The target is an MxaD family protein from a Cellvibrionales bacterium. Its site combines one face of a helix with neighbouring loops and a strand.

Target sequence: MVELTVIRNISASIDTVWAVLDDYGNLSWIPGADNVEVIGEGVGMTRRLHMPGLDSPIDETLTAKDIAAKTFSYTIPKNAVIPFDDYNATVSVTGDGGSATVNWYCSFDQGDVPEADAKSMIEGSYTMMLDALADKLEA

Starting nanobody (VHH): EVQLVESGGGLVQAGESLRLSCAASGSIFSGVIMGWYRQPPGKQREGVAAISPSGYTTYAESVKGRFAISKANAKNTVYLQMNSLRPEDTAVYYCKVTGFLYAYWGQGTQVTVSS

Backbone model:
């Protein structure tokens, strides 16, 4: 079991940041995530990602959402693309009226991948996506 | 958008060496596996070497002991040192970076080894 968290401060209101993240099936803010299928609605819904360079899609299934607390959780079911098992993530937005902090936590079983490499891969991806979110909202 | 640009290919004689470079333009690569693949004439693309974020390296059996992969993180660049080249190493060489949930390929650079 490996855990990690990436934290990003964004110079935008909590409500502005949350409105983007709350729209679970809309990943237009992520570069290269232009082909997302939405299956279902509410808790249990799946966003199916067709990402650059991957041979098959990745499903991300929403497992919990708390609008008042501005947090949601999702899982990635086992698939042939990602070498990690039992992946669970939680995204939350906190801060004050002029600035927001996004907390992106996950836990997973790294399998045969060395822990340092598994952490580096996910931290790099989260950082890239949160930088893109900040670029969109701070401009 | 991230783009990968390979360089260092060319025509050499058997037994000589070449060093390939692959530089990223655009965003910084963090937490990626960097690798080299090759496509020999009329054959499928095959893996040659890879290096993990922590520096762990793997090689295809046909190149072990002759090729060495390395990287310069500060330059977002991966290298392939190819020693003791053989005519069967003739191929288009591609770099690839693989992150969590994405991958990018370079455009390729031709390596031709004459006898």

All structures and outcomes here are computed predictions, untested by experiment. Numbering is sequential along each chain, and residues are the binder's unless marked as the target's.

Initially, Ser52, Pro53 and Ser54 of CDR2 gather around target Asp117, while Ile33 of CDR1 rests on target Met121. CDR3 reaches across the helix, loops and strand. Each candidate mutates the template, meaning the best design so far.

Candidate 1 changes Pro53 to Phe and Gly99 to Ile. The proline rests against target Asp117 and Ser120; the glycine grazes target Met121. Against the template, the pair confers greatly diminished predicted binding. Both new residues make only glancing contact, and Ala103 loses its backbone hydrogen bond to target Pro52. Added bulk may unseat the loops.

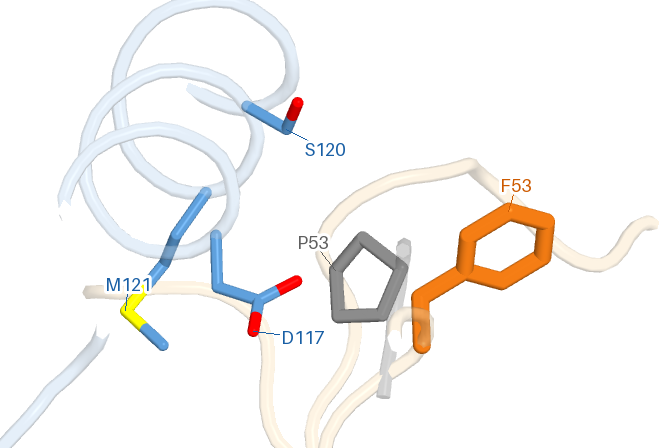
Pro53 to Phe, old side chain gray and new orange, with target Asp117, Ser120 and Met121 in blue. Dashes in these pictures mark polar contacts in a single prediction; a bond that most other predictions lack is treated as absent in the text.

Candidate 2 changes Phe29 to Pro in CDR1 and Thr57 to Ile in CDR2, neither previously in steady contact. Predicted binding moves upward, and this becomes the template. Pro29 meets target Met128, while Ile57 stays clear. A compact nonpolar ring plausibly suits the methionine, though neither mutation is tested alone.

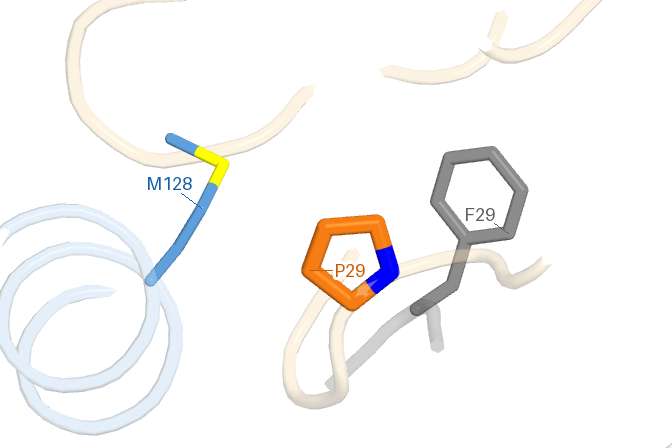
Phe29 to Pro, with target Met128.

Candidate 3 changes Ser30 to Leu and Tyr102 to Thr. The serine skims target Ser120 and Gly124; the tyrosine leans on target Met128. So mutated, the binder is predicted to roughly match the template, which stays. Leu30 brushes the helix, and Thr102 brushes target Met51 and Leu54. The aromatic ring seems dispensable, unless leucine compensates.

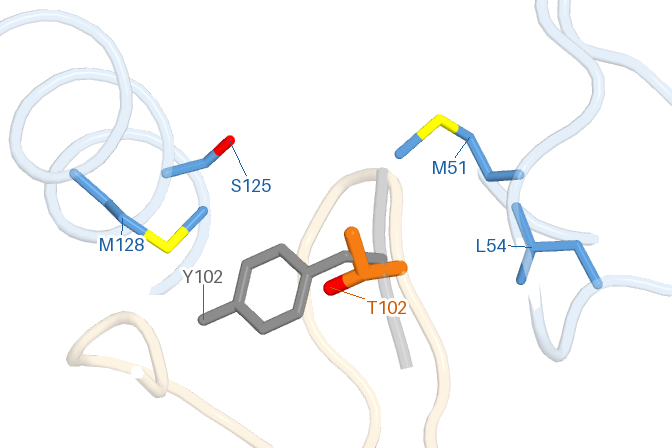
Tyr102 to Thr, with target Met51, Leu54, Ser125 and Met128.

Candidate 4 changes Pro53 to Asn and Ser54 to Gly. Both contact target Asp117, the serine through backbone and side-chain hydrogen bonds. The mutations confer weaker modelled binding than the template's. Asn53 makes only light contact and Gly54 keeps just the backbone bond, suggesting a looser hold on the carboxylate.

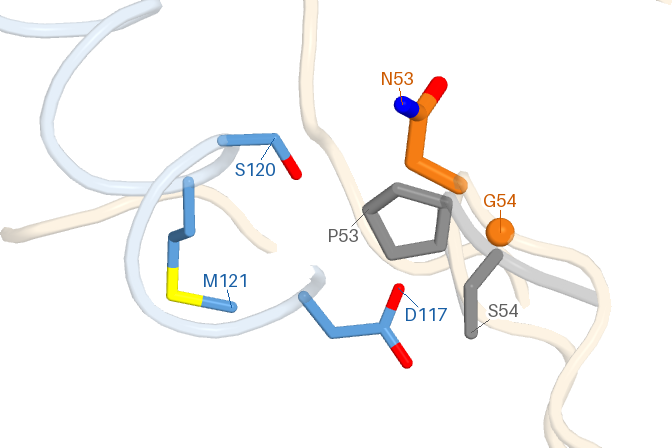
Pro53 to Asn and Ser54 to Gly, with target Asp117, Ser120 and Met121.

Candidate 5 changes Gly99 to Arg and Leu101 to Val. The glycine grazes target Met121, and the leucine lies against target Ile58 and Ile82. Predicted binding falls steeply. No reliable pose emerges, so contacts cannot explain this; arginine may crowd the interface, or valine fall short of the isoleucines.

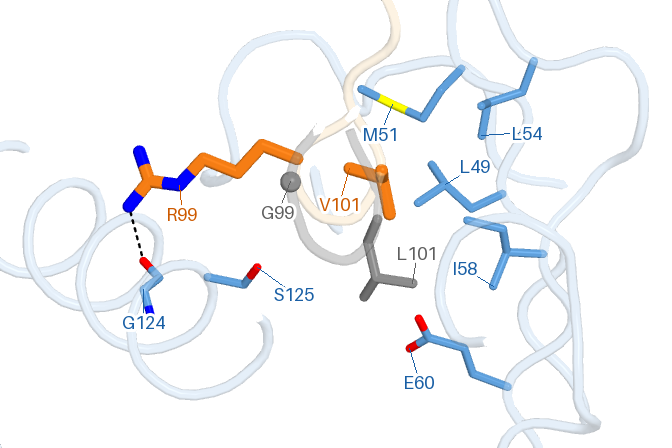
Gly99 to Arg and Leu101 to Val, with target Leu54, Ile58, Glu60 and Ser125.

Candidate 6 changes Pro53 to Tyr and Lys96 to His. The proline sits on target Asp117 and Ser120; the CDR3 lysine skims target Gly53. The binder is expected to underperform the template by far. The pose shifts: His96 meets target Pro52, Tyr53 finds no steady partner, and CDR2 loses hydrogen bonds to target Asp117. Position 53 probably cannot accommodate an aromatic ring.

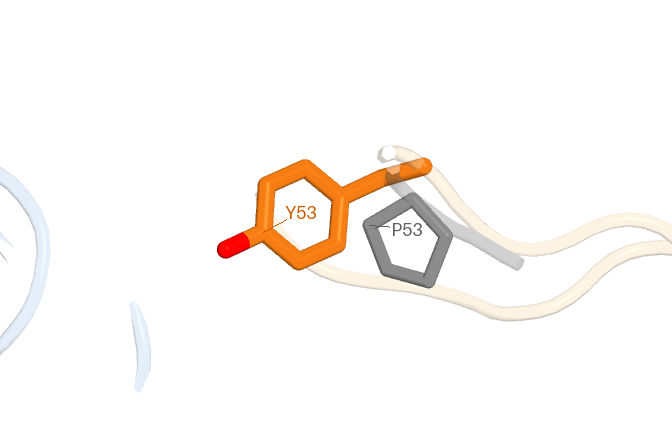
Pro53 to Tyr, with the old binder laid onto the new pose.

Candidate 7 changes Ser52 to Gly and Tyr102 to Arg. The serine hydrogen-bonds to target Asp117, and the tyrosine contacts target Met128. Together the mutations confer improved predicted binding, and both carry forward. Arg102 keeps the methionine contact and donates a hydrogen bond to the backbone of target Pro31, while Tyr56 settles against target Pro114. These gains plausibly outweigh the lost serine bond.

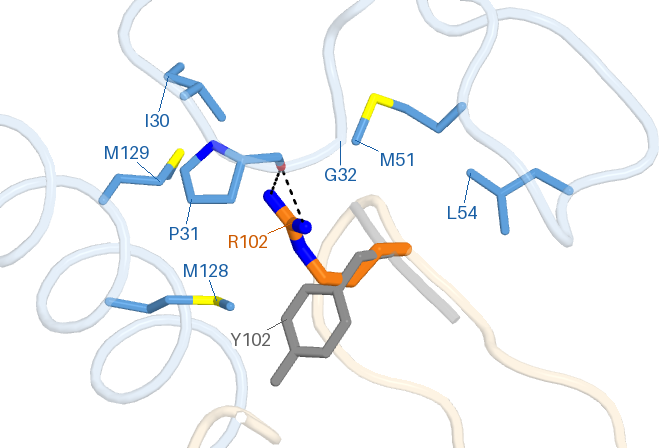
Tyr102 to Arg, with target Pro31, Gly32 and Met128.

Candidate 8 changes Ile33 to Trp and Arg102 to Val. The isoleucine rests on target Met121; the arginine bridges target Pro31 and Met128. Computed binding heads sharply downward, with no dependable pose. Tryptophan may be too large here, and valine's side chain cannot hydrogen-bond.

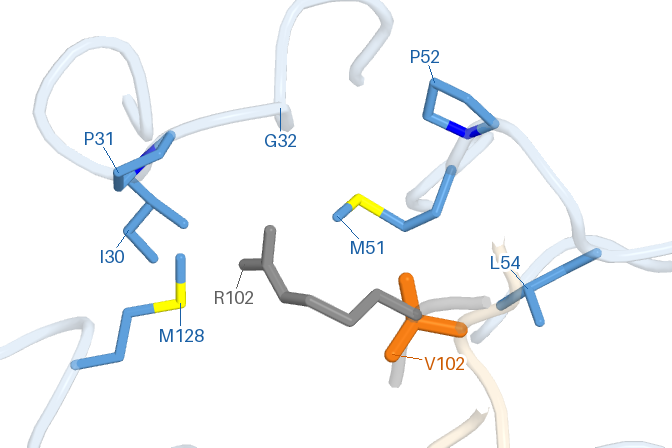
Arg102 to Val, laid onto the earlier design's pose, with target Pro31, Gly32 and Met128.

Candidate 9 changes Gly52 to Ser and Tyr56 to Thr. The glycine grazes target Asp117, and the tyrosine lies on target Pro114. The binder is predicted to outbind the template and replaces it. Ser52 regains its hydrogen bond to target Asp117, which Thr56 lightly touches, although Phe100 loses its backbone bond to target Ser125. The restored hydroxyl may help, but threonine's share is unresolved.

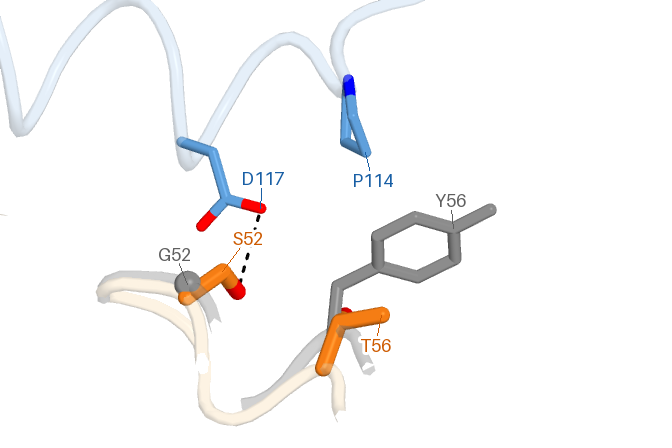
Gly52 to Ser and Tyr56 to Thr, with target Pro114 and Asp117.

Candidate 10 changes Ser54 to Asp and Leu101 to Tyr. The serine bonds to target Asp117; the leucine contacts target Ile58 and Ile82. Against the template, the pair confers much weaker predicted binding. No trustworthy pose results. Repulsion between aspartates is a plausible cause, as is crowding by tyrosine.

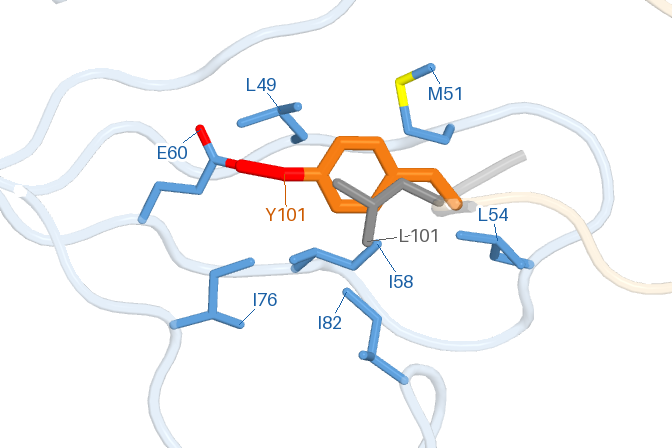
Leu101 to Tyr, with target Ile58, Glu60, Ile76 and Ile82.

Candidate 11 changes Pro29 to Leu and Phe100 to Val. The proline meets target Met128; the phenylalanine nestles among target Ile82, Phe84, Tyr87, Ile122 and Ser125. Modelled binding drops sharply. The pose shifts, Leu29 disengages, and Val100 misses target Phe84, Tyr87 and Ile122. Valine is probably too small for this largely hydrophobic pocket.

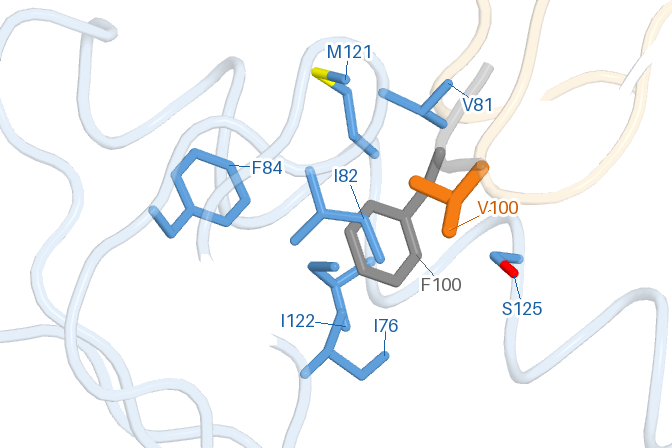
Phe100 to Val, with target Ile82, Phe84, Ile122 and Ser125.

Candidate 12 changes Thr98 to Leu and Arg102 to Tyr. The threonine skims target Met121, and the arginine spans target Pro31 and Met128. The binder is expected to underperform the template. Leu98 makes only faint contact, Tyr102 retains just the methionine, and Ala103 loses its bond to target Pro52. New contacts from Phe100 and Trp105 apparently cannot replace the lost bonds to the target's backbone.

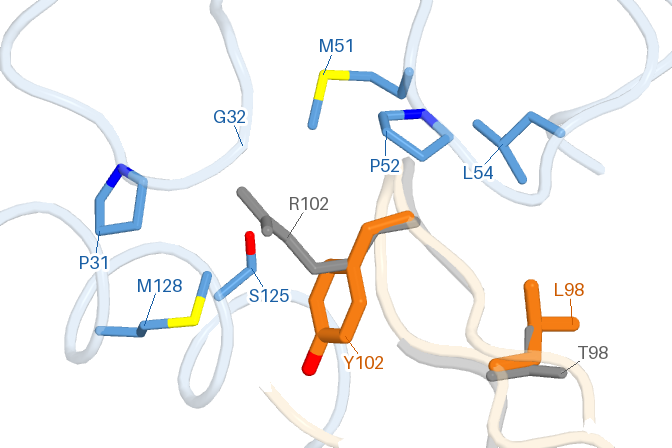
Thr98 to Leu and Arg102 to Tyr, with target Pro31, Pro52, Leu54 and Met128.

Candidate 13 changes Ser30 to Gln and Gly31 to Trp, where CDR1 brushes target Ser120 and Met121. The mutations confer greatly reduced predicted binding. Gln30 has no steady partner, while Trp31 spreads along the helix and both Pro29 and Arg102 lose target Met128. The indole seems to gain its contacts by displacing others.

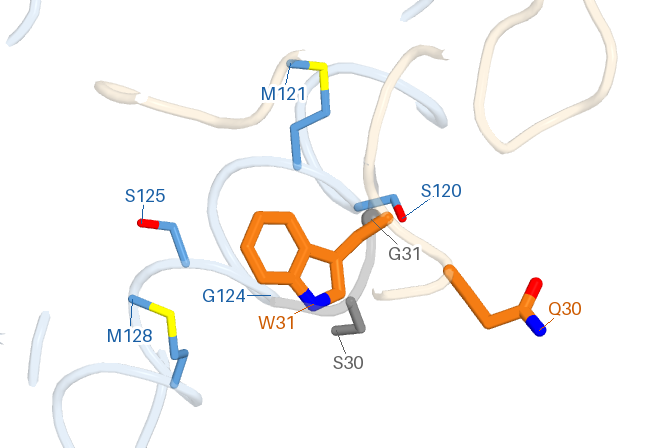
Ser30 to Gln and Gly31 to Trp, with target Met121, Gly124, Ser125 and Met128.

Candidate 14 changes Gly31 to Val and Ser54 to Arg. The glycine grazes the target helix, and the serine bonds to target Asp117. Computed binding turns steeply downward, leaving the pose uncertain. Despite its complementary charge, arginine may be too long to replace serine, or valine may crowd the helix.

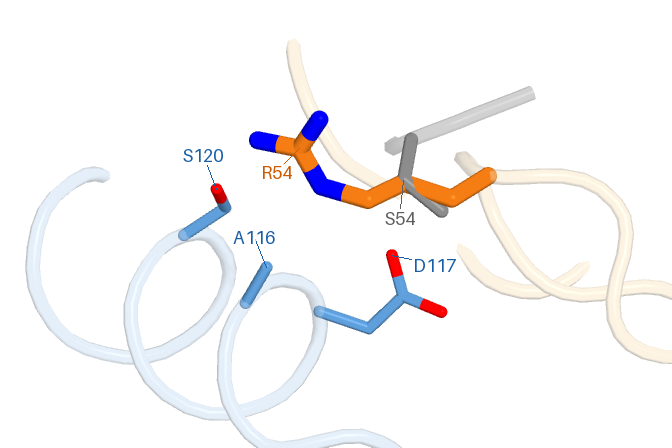
Ser54 to Arg, with target Ala116, Asp117 and Ser120.

Candidate 15 changes Ser52 to Ile and Phe100 to Met. The serine bonds to target Asp117; the phenylalanine occupies the hydrophobic pocket. The binder is predicted to fall far short of the template and cannot be placed reliably. Losing either the small hydroxyl or the rigid ring could be responsible.

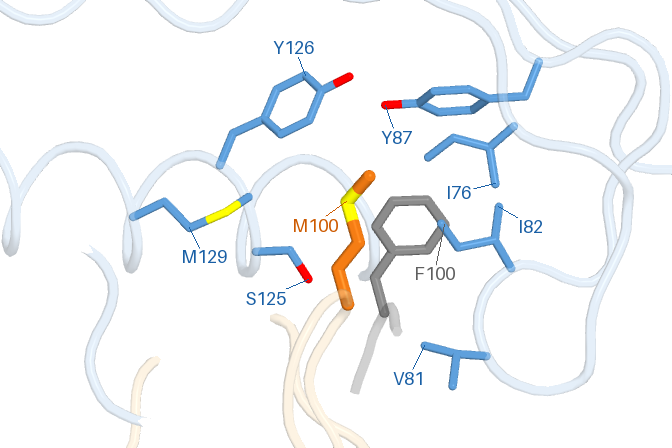
Phe100 to Met, with target Ile82, Tyr87 and Ser125.

Candidate 16 changes Pro29 to Ser and Arg102 to Gly. Both contact target Met128, and the arginine also bonds to target Pro31. The pair confers diminished modelled binding. Ser29 still reaches the methionine, but Gly102 loses both partners and Leu101 leaves target Ile82, making arginine's removal the likelier cause.

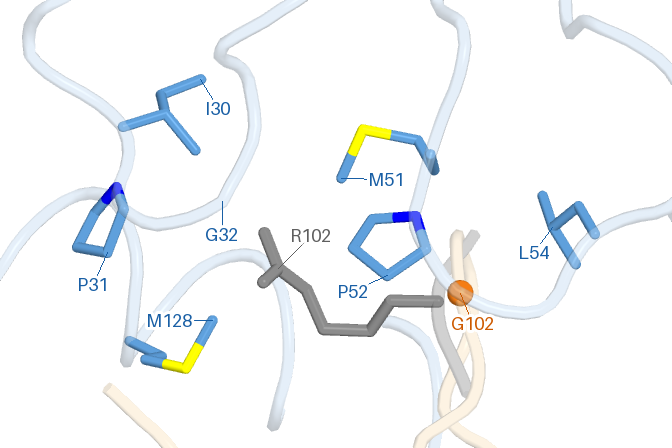
Arg102 to Gly, with target Pro31, Met51, Pro52, Leu54 and Met128.

Candidate 17 changes Phe100 to Leu and Arg102 to Lys. The phenylalanine sits in the pocket, and the arginine links target Pro31 and Met128. Predicted binding declines greatly, with no credible pose to interpret. Hydrophobicity and charge are conserved, so shape or hydrogen-bond geometry probably matters at one or both positions.

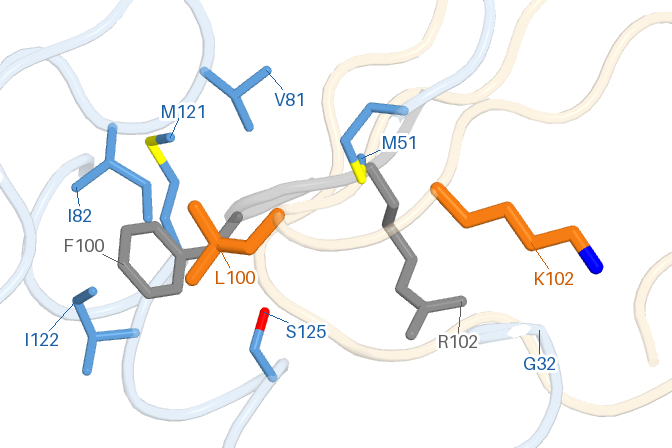
Phe100 to Leu and Arg102 to Lys, with target Gly32, Ile82, Ile122 and Ser125.

The best design is candidate 9, predicted to bind far better than the start. It carries Phe29 to Pro, Tyr56 to Thr, Thr57 to Ile and Tyr102 to Arg.

Final sequence: EVQLVESGGGLVQAGESLRLSCAASGSIPSGVIMGWYRQPPGKQREGVAAISPSGTITYAESVKGRFAISKANAKNTVYLQMNSLRPEDTAVYYCKVTGFLRAYWGQGTQVTVSS

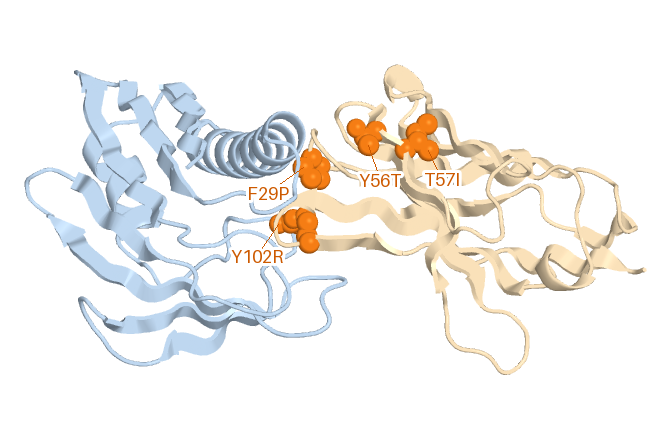
The final complex, target pale blue and binder pale orange, with side chains that differ from the start as orange spheres.

The predictions favor a CDR3 with aromatic Phe100 in the hydrophobic pocket and aliphatic Leu101 against target Ile58 and Ile82. Beside them, they favor a long hydrogen-bond donor, Arg102, reaching target Met128 and the backbone of target Pro31, and backbone pairing between Ala103 and target Pro52. Around target Asp117, they favor a compact turn, with small hydroxyls at Ser52 and Ser54 flanking Pro53. Modest nonpolar side chains, Pro29 and Ile33, cover target Met128 and Met121. Thr56 and Ile57 accompany predicted gains but have no clear interface role.

The predictions disfavor designs with added bulk at binder positions 31, 33, 52, 53 or 99, a charge at 54, or replacements for Phe100, Leu101 or Arg102. Because the mutations come in pairs, each single-position preference remains an inference.